A helix-borne tryptophan, with its broad indole ring, was the landmark of this site on the NIPSNAP domain containing protein from Burkholderia. Hydrophobic side chains and a few arginines lay around it, along with a strand whose backbone was open for pairing.

The target sequence: MLIERRTYTLQPGMLNDFWEAQQLRADGLGPILQRLIGAFAAVSGMSESVVCLYRYDDFADWQARLGGLPGNTRLAAYFARVRPMILRQENEFLVPASLDRATPMWGNGNDWLPAHGAPIPVSALRAVVAETTLTFRAGGVPRFWQAFAQRGLADDASFADGLLGAFNVMVGPLNRVRVYMHPTSVDDWVARQTVQSWPGTWKSLLNELSPVLLDVAHALLRPSPVADMSPLFIEQ

The starting design, a 71-residue minibinder: ITVDGASVLFSRDKDNIFSLDVKDEDGNTFISTIDGDTGDVLETLKSDDPDFIDQADRLADFQKENYKLFF

Modelled complex:
């Protein structure tokens, strides 16, 4: 299983124009939209950023699905409209964490594609996804998962409640873990970030990892309002 | 396709220039840029470490074959 994380840094003020421009793609992006987990807008920071997550079987599947798209004349108007909005595009590739319970929808044959599962019963217009990124020194990622598993944290409500999946960066900024969760609200997510709400096992984990843990970063993401770009959630 | 202990960045800017930027913890660097309109390699900057360069060259070959797929 291979996840592509595509990020688009947009010109300020162009987020809604970017979403409206998706109508121009027609059926031309079908090969990759069949593999779209979700497209999101980051709601934190000053830049208008879009994060797209795609699920492929491997790099060969990625190449086969994308290979005809740059030359597809049905996409010419779409590319002409969106490319001027994009200041920078960045790609990285993720793999599921080696701990089965850290990827509850990935390791059980539910690959988050609309054909294989029911959406989360929350409107895409109201849903929030939190992306947590842990950055380590070299060798820190295997130590993190080992210490995490030894503490049984996969079953802890602070991690497991609303978990979508956890991933290791395979190609991109290495020594990173990206964790995706669906809190019930922004206020719920903020409440979970207080040290007072964390079990002592989390504090013990972070104290053990302090020699190798460089940073913990959080981003709040809103699902795309485009009907076929938020398959994790229901419409409306 | 990884370089051990390296940060790997595939990017595309507003001028349709594709970049591969590889850096390791020892300060080794590899930068390759491609003109997205022509497919020409515009710039390559390499450190002299042979083991680092061998791995980074394979990523550069991957980019050269696939740069249009990073749209």
């Amino acid at each position: 299983m291979l996840i592509e994380r595509r990020t688009y840094t947009l010109q300020p003020g162009m987020l809604n124009d970017f979403w409206e421009a998706q109508q121009l793609r027609a059926d031309g992006l079908g090969p990759i939209l069949q593999r779209l987990i979700g497209a999101f807008a980051a709601v934190s920071g000053m830049s208008e950023s879009v994060v797209c997550l795609y699920r492929y079987d491997d790099f060969a599947d990625w190449q086969a699905r994308l290979g005809g798209l740059p030359g597809n004349t049905r996409l010419a108007a779409y590319f002409a409209r969106v490319r001027p909005m994009i200041l920078r595009q960045e790609n990285e590739f993720l793999v599921p964490a080696s701990l089965d319970r850290a990827t509850p929808m990935w390791g059980n044959g539910n690959d988050w594609l609309p054909a294989h599962g029911a959406p989360i019963p929350v409107s895409a217009l109201r849903a929030v996804v939190a992306e947590t990124t842990l950055t380590f020194r070299a060798g820190g990622v295997p130590r993190f998962w080992q210490a995490f598993a030894q503490r049984g944290l996969a079953d802890d409500a602070s991690f497991a409640d609303g978990l979508l999946g956890a991933f290791n960066v395979m190609v991109g900024p290495l020594n990173r873990v990206r964790v995706y969760m669906h809190p019930t609200s922004v206020d719920d997510w903020v409440a979970r970030q207080t040290v007072q709400s964390w079990p002592g096992t989390w504090k013990s984990l972070l104290n053990e990892l302090s020699p190798v843990l460089l940073d913990v970063a959080h981003a709040l993401l809103r699902p795309s309002p485009v009907a076929d770009m938020s398959p994790l959630f229901i419409e409306q | 396709i990884t370089v051990d202990g390296a940060s790997v960045l595939f990017s595309r800017d507003k001028d349709n220039i594709f970049s591969l930027d590889v850096k390791d913890e020892d300060g080794n660097t590899f930068i390759s840029t491609i003109d997205g309109d022509t497919g020409d390699v515009l710039e390559t900057l390499k450190s002299d470490d042979p083991d680092f360069i061998d791995q980074a060259d394979r990523l550069a070959d991957f980019q050269k074959e696939n740069y249009k797929l990073f749209f």

All structures and binding effects described here were computed, not measured.

The binder's first strand and the loop after it made backbone hydrogen bonds with target G172, N91, Q89 and L87. Binder F62, N66, L69 and F70 gathered around the tryptophan, target W62, while F71 ended the chain against nearby hydrophobic residues. Each mutant was compared with the baseline, the best design up to that point.

The first mutant combined I1->L and I31->T. Binder I1 only grazed target M170 and V171, and I31, in the third strand, had no lasting target contact. Here's the takeaway for this pair: predicted binding improved. L1 settled against target F59, and binder F71 gained a backbone hydrogen bond to target Y8, amid other shifts. Leucine's shape may have suited F59, though neither change was tested alone. Both entered the baseline.

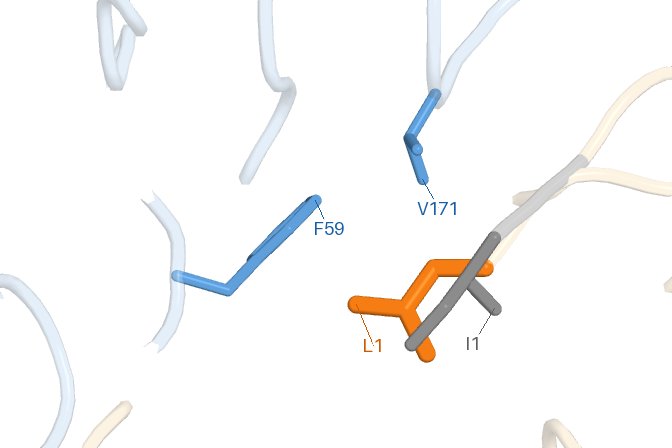
I1->L near target F59 and V171, with the old side chain gray, the new one orange and target residues blue. These views use one predicted model apiece and draw its polar contacts as dashes; the description keeps to bonds found in a majority of the models.

F10->S and S11->D altered the first strand. Binder F10 paired with the backbone of target N91 and leaned on V171, while S11 hydrogen-bonded to target R88. Basically, these changes pushed predicted binding sharply downward. The mutant could not be placed reliably on the target. Losing the ring, or putting an acid near target E90, might have upset the strand pairing.

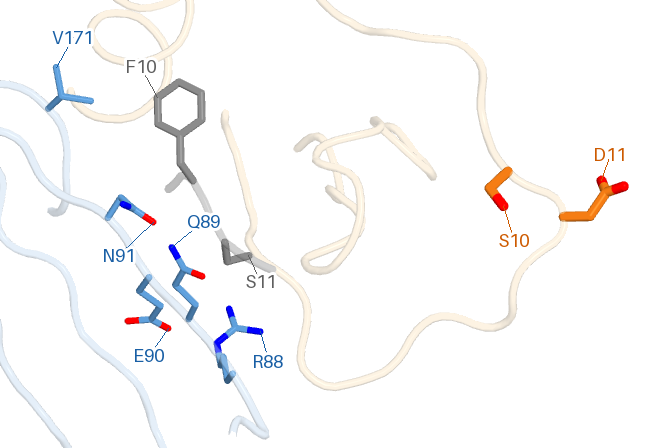
F10->S and S11->D laid onto the baseline pose, by target R88, E90, N91 and V171.

Next came A6->W and L69->W. Binder A6, in a loop, brushed target L174; binder L69, in the helix, nestled among target W62, Q63, L66 and P70, its backbone bonded to R6. The pair appeared strongly detrimental to modelled binding. W69 kept most of those neighbors and W6 made little contact, but binder K68 left target P70 and F71 lost its bond to target Y8. Extra bulk may have displaced the binder's tail.

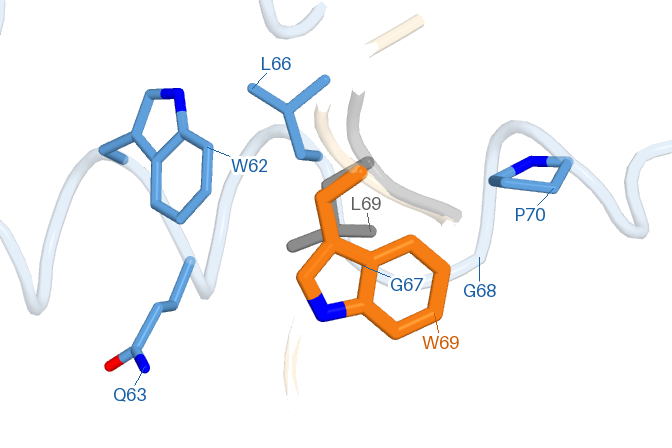
Binder L69->W among target W62, Q63, L66 and P70.

R12->E was paired with L69->N, a polar replacement for the same leucine. Binder R12, in the first strand, paired with the backbone of target Q89 and lay against R83 despite their like charges. The takeaway: predicted binding deteriorated severely. E12 kept the backbone pairing, while N69 lost target Q63 and P70. Any relief of repulsion was apparently outweighed, perhaps by poorer packing at either position.

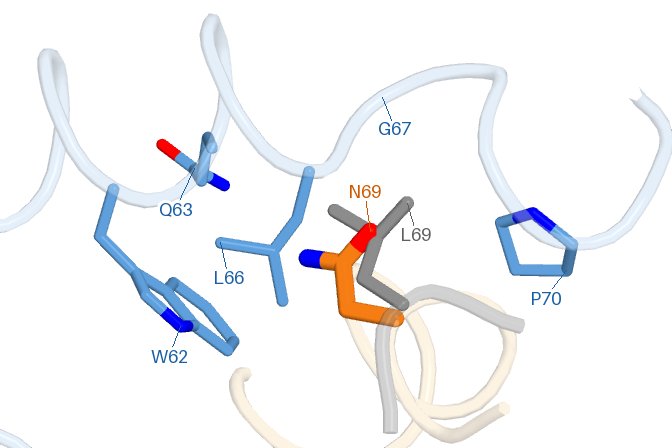
Binder L69->N with target W62, Q63, L66 and P70.

Another mutant carried N66->Y and F71->A. Binder N66, in the helix, touched target W62 and hydrogen-bonded to Q63. F71 sat against target L29, L66, L69, P70 and F79. Basically, the pair pushed computed binding downward. Y66 held target Q63 but not W62, and A71 retained only a backbone bond to target R6. Vacating the hydrophobic pocket was the likeliest cost.

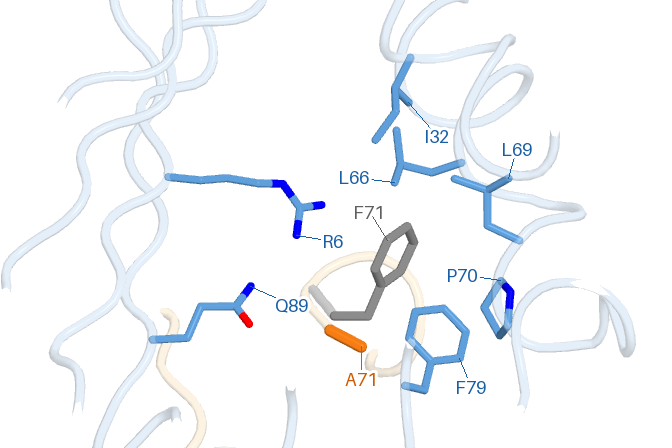
F71->A amid target R6, L66, L69, P70 and F79.

N16->K, in the second strand, and D37->E, in a loop, replaced binder residues that only skimmed target R83. Together they appeared highly detrimental to predicted binding. No dependable bound arrangement emerged. Lysine might have been repelled by R83, but such faint original contacts explained little.

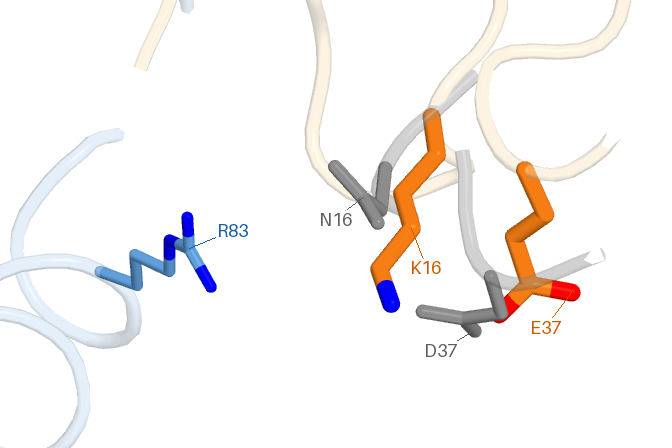
N16->K and D37->E beside target R83.

N16->D put the opposite charge near target R83, this time with V8->K. Binder V8, in the first strand, rested on target V171 and paired with the backbone of G172. Here's the takeaway for these changes: expected binding deteriorated greatly. The binder's placement was again uncertain. Lysine plausibly made a poor partner for the nonpolar V171, although binder N16 may also have mattered.

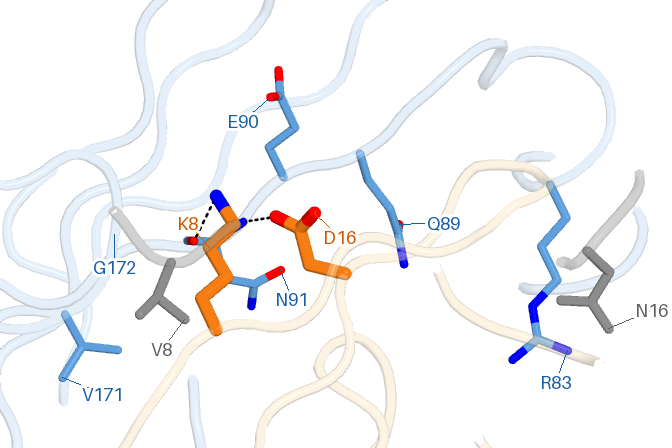
V8->K and N16->D with target R83, V171 and G172.

V8->T and L69->Q brought polar groups of similar size to the binder positions facing target V171 and W62, respectively. Basically, they pushed predicted binding far downward. T8 kept valine's contacts; Q69 hydrogen-bonded to the backbone of target Q63 but lost P70. Polar groups pay to shed their water, and these largely nonpolar surroundings probably offered too little in return.

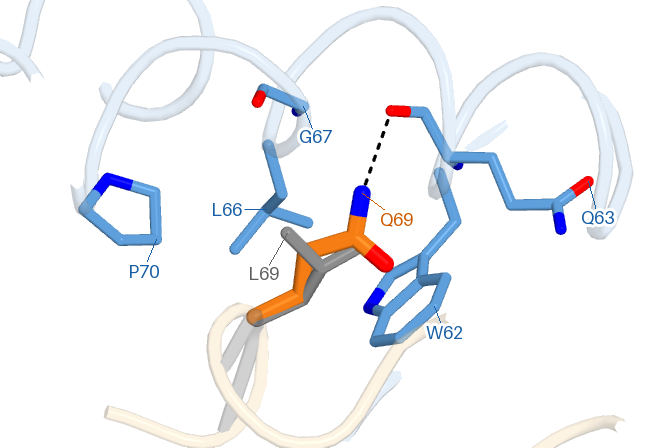
Binder L69->Q near target W62, Q63, L66 and P70.

K14->I came with E65->Q. Binder K14, in a loop, touched target L87 and paired with its backbone, whereas E65, in the helix, had no regular partner on the target. The pair appeared inconsequential for predicted binding, and the baseline stayed. I14 made the same contacts, and Q65 remained uninvolved. A backbone-led interaction could presumably accept either side chain.

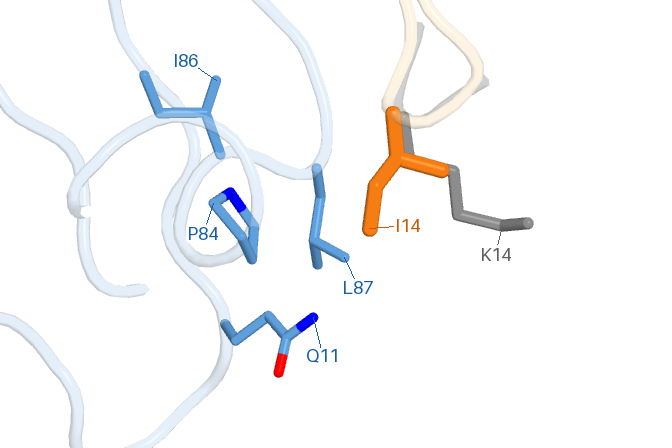
K14->I next to target I86 and L87.

K68->F and F70->E altered the end of the helix and the tail. Binder K68 lay on target P70, and F70 pressed against target W62, N91 and F93, its backbone bonded to Q89. The takeaway here: modelled binding deteriorated sharply. F68 still reached P70, but E70 merely grazed target R6 and Q89. A carboxylate was probably a poor substitute for a ring among aromatic neighbors.

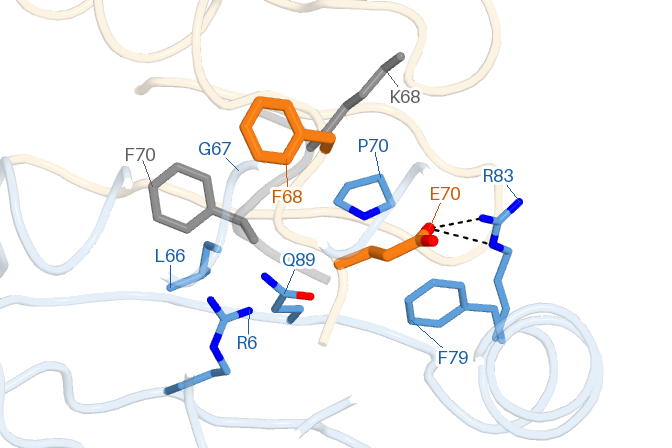
F70->E and K68->F near target R6, P70 and Q89, with the old binder laid onto the new pose.

L9->R was combined with N66->F. Binder L9, in the first strand, touched target E90, and N66 met target W62 and Q63. Basically, the pair pushed predicted binding upward. R9 stayed against the acidic E90, though close to the positive target R88. F66 gave up the hydrogen bond to Q63 but, unlike the earlier tyrosine, kept contact with W62 as well. Binder S7 also gained a bond to the backbone of target L174. Charge attraction, aromatic packing or both may have helped, and both changes joined the baseline.

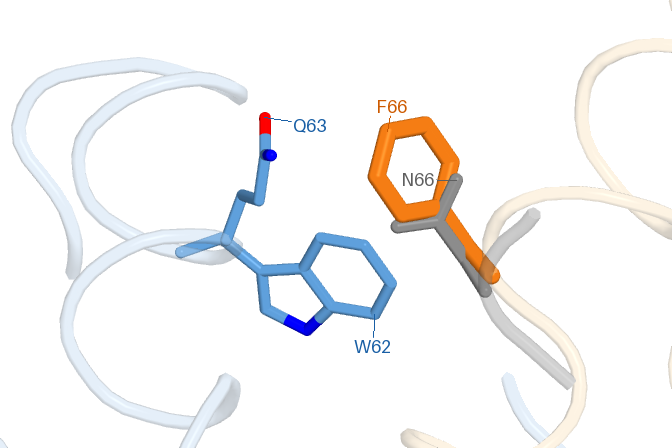
N66->F against target W62 and Q63.

On this baseline, V3->R and A6->Y enlarged loop residues. Binder V3 lightly touched target M170 and V171, and A6 brushed target G172 and L174. The changes appeared very detrimental to computed binding. R3 found no stable partner, Y6 remained peripheral, and binder F71 lost its bond to target Y8. The contacts did not explain so large a drop.

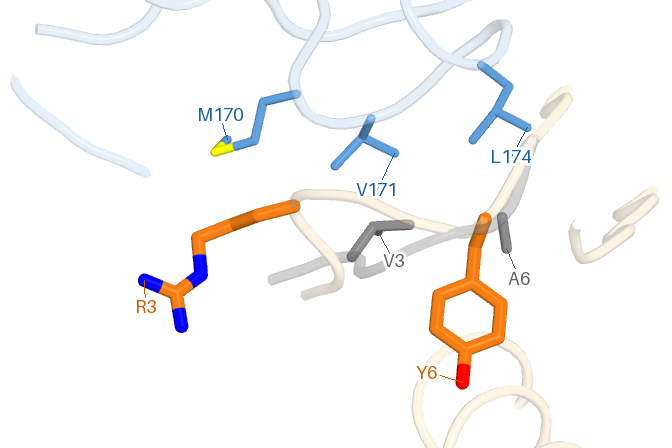
V3->R and A6->Y near target M170, V171 and L174.

F70->G and F71->S removed the binder's terminal rings, one facing target W62 and F93, the other target L66 and F79. Here's the takeaway for this mutant: predicted binding deteriorated drastically. G70 made only a backbone bond to target R83, which S71 scarcely reached. The tail's former hydrogen bonds vanished too, suggesting that the rings had held its backbone in position.

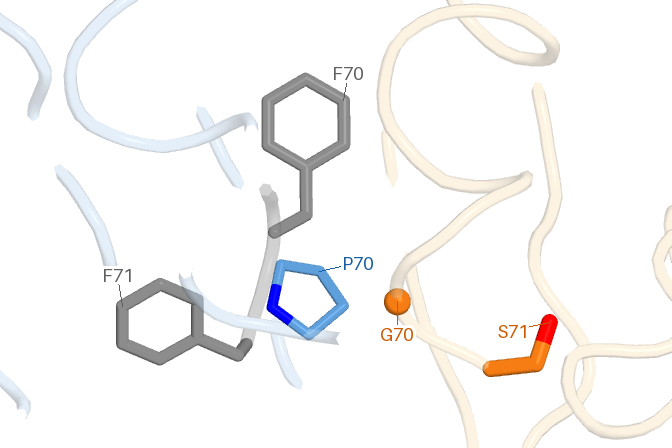
F70->G and F71->S by target P70, with the old binder laid onto the new pose.

R9->Q and F70->L replaced the binder arginine on target E90 and the ring on target W62, N91 and F93. Basically, they pushed expected binding steeply downward. Q9 made only glancing contacts, and L70 kept W62 and N91 but missed F93. Hydrophobicity alone may have been insufficient at position 70, though the loss of arginine could have shared the blame.

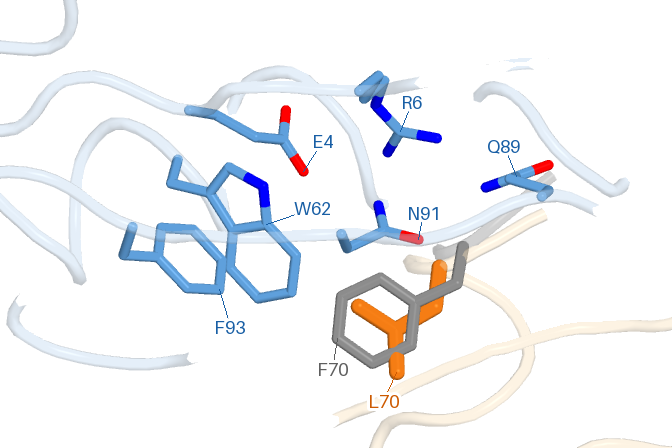
F70->L with target W62, N91 and F93.

F10->M was joined by E25->S. Binder F10 lay on target V171, and E25, in a loop, on target L174. The pair appeared heavily detrimental to predicted binding. M10 preserved both the V171 contact and the backbone pairing, but S25 lost touch with the target, and binder V8 slipped off V171. A flexible methionine and a short serine perhaps supported this target loop less well.

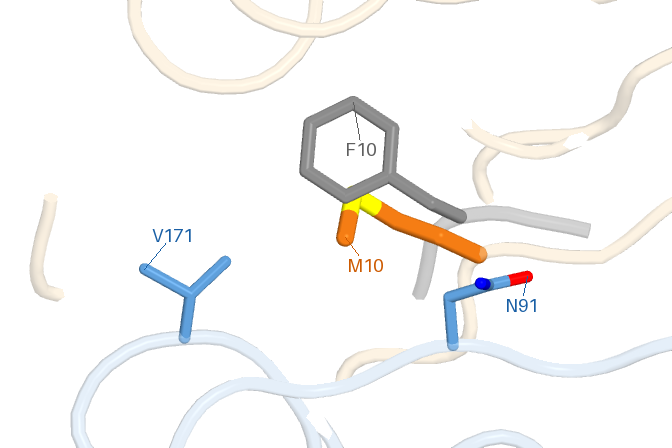
F10->M beside target N91 and V171.

R12->E returned, now with S11->L. In the baseline, binder S11 touched target E90, and R12 met target R83 and Q89. The takeaway: computed binding deteriorated greatly. There was no trustworthy pose to inspect. Both mutants containing E12 fared badly, hinting that arginine contributed more than its charge suggested, but each carried another change.

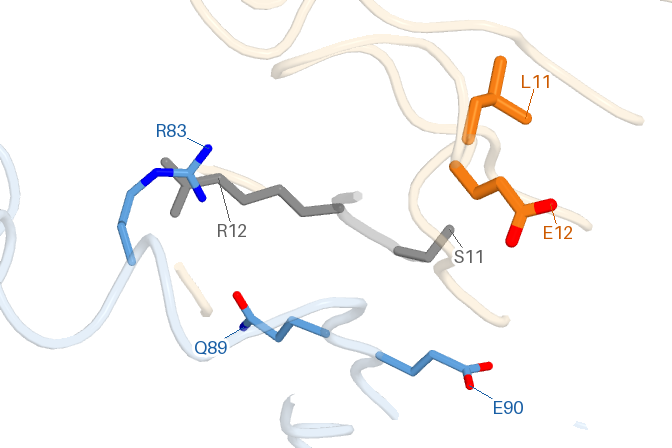
S11->L and R12->E laid onto the baseline pose, by target R83, Q89 and E90.

V3->I and D13->G concerned light contacts: binder V3 with target M170 and V171, and D13, in the first strand, with target L87. Basically, the pair pushed modelled binding a long way downward. I3 had no persistent contact, and G13 still brushed L87. The contacts gave no clear cause; glycine may have loosened the strand.

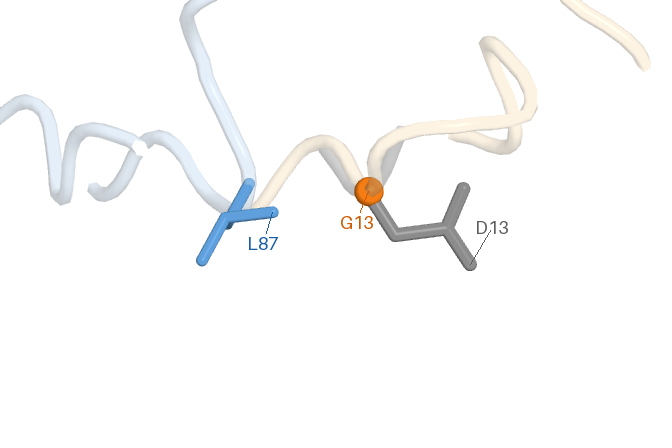
D13->G near target L87.

R9->M and F70->Y removed the binder's charge beside target E90 and added a hydroxyl to the ring facing target W62, N91 and F93. They appeared strongly detrimental to predicted binding. M9 hardly reached E90, Y70 retained only N91, and binder F71 lost its backbone bonds to target Y8 and Q89. The pocket may have lacked room for a hydroxyl, although the change at position 9 again confounded the reading.

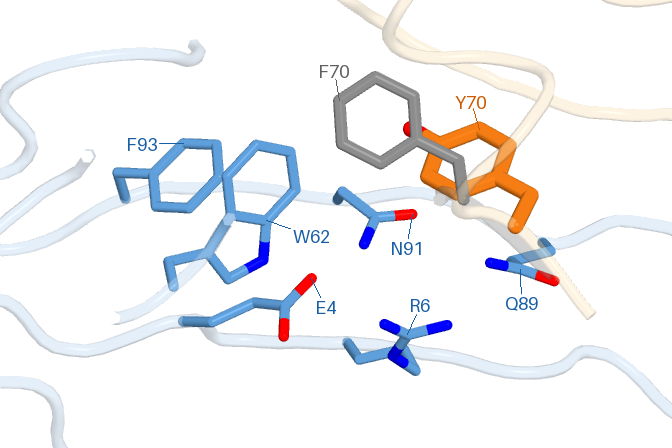
F70->Y with target W62, Q89, N91 and F93.

The best design overall carried I1->L, I31->T, L9->R and N66->F. It was predicted to bind far better than the start, with a confidently modelled interface.

Its sequence: LTVDGASVRFSRDKDNIFSLDVKDEDGNTFTSTIDGDTGDVLETLKSDDPDFIDQADRLADFQKEFYKLFF

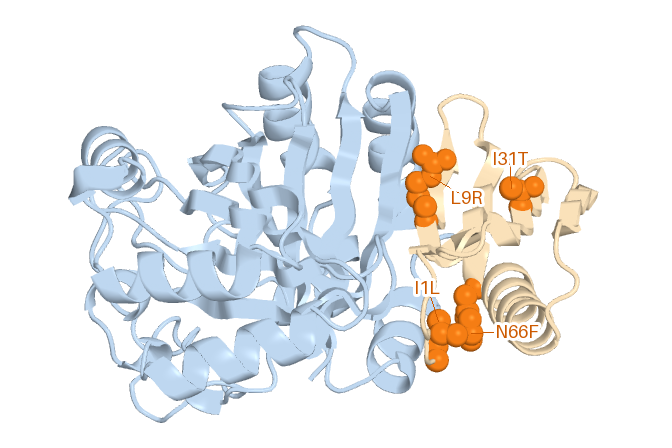
The final complex, with the target pale blue, the binder pale orange and side chains that differ from the start as orange spheres.

For this target, the predictions favored a paired strand working with a hydrophobic helix end and tail. Binder positions 8, 10, 12 and 14 supplied backbone bonds to target G172, N91, Q89 and L87. The preferred side chains were valine at 8 and phenylalanine at 10 over target V171, with arginines at 9 and 12 beside target E90 and R83. Position 14 tolerated lysine or isoleucine.

Around target W62, the favored binder had phenylalanines at 62, 66 and 70 and a medium-sized, nonpolar leucine at 69. Its F71 reached the pocket by target L66 and F79, and its L1 touched target F59. Since changes came in pairs, these individual preferences remained inferences. The predictions argued against polar or oversized residues at binder position 69, replacing the rings at 10, 70 or 71, adding acids or glycine to the first strand, charging position 16, and enlarging loop residues 3 and 6.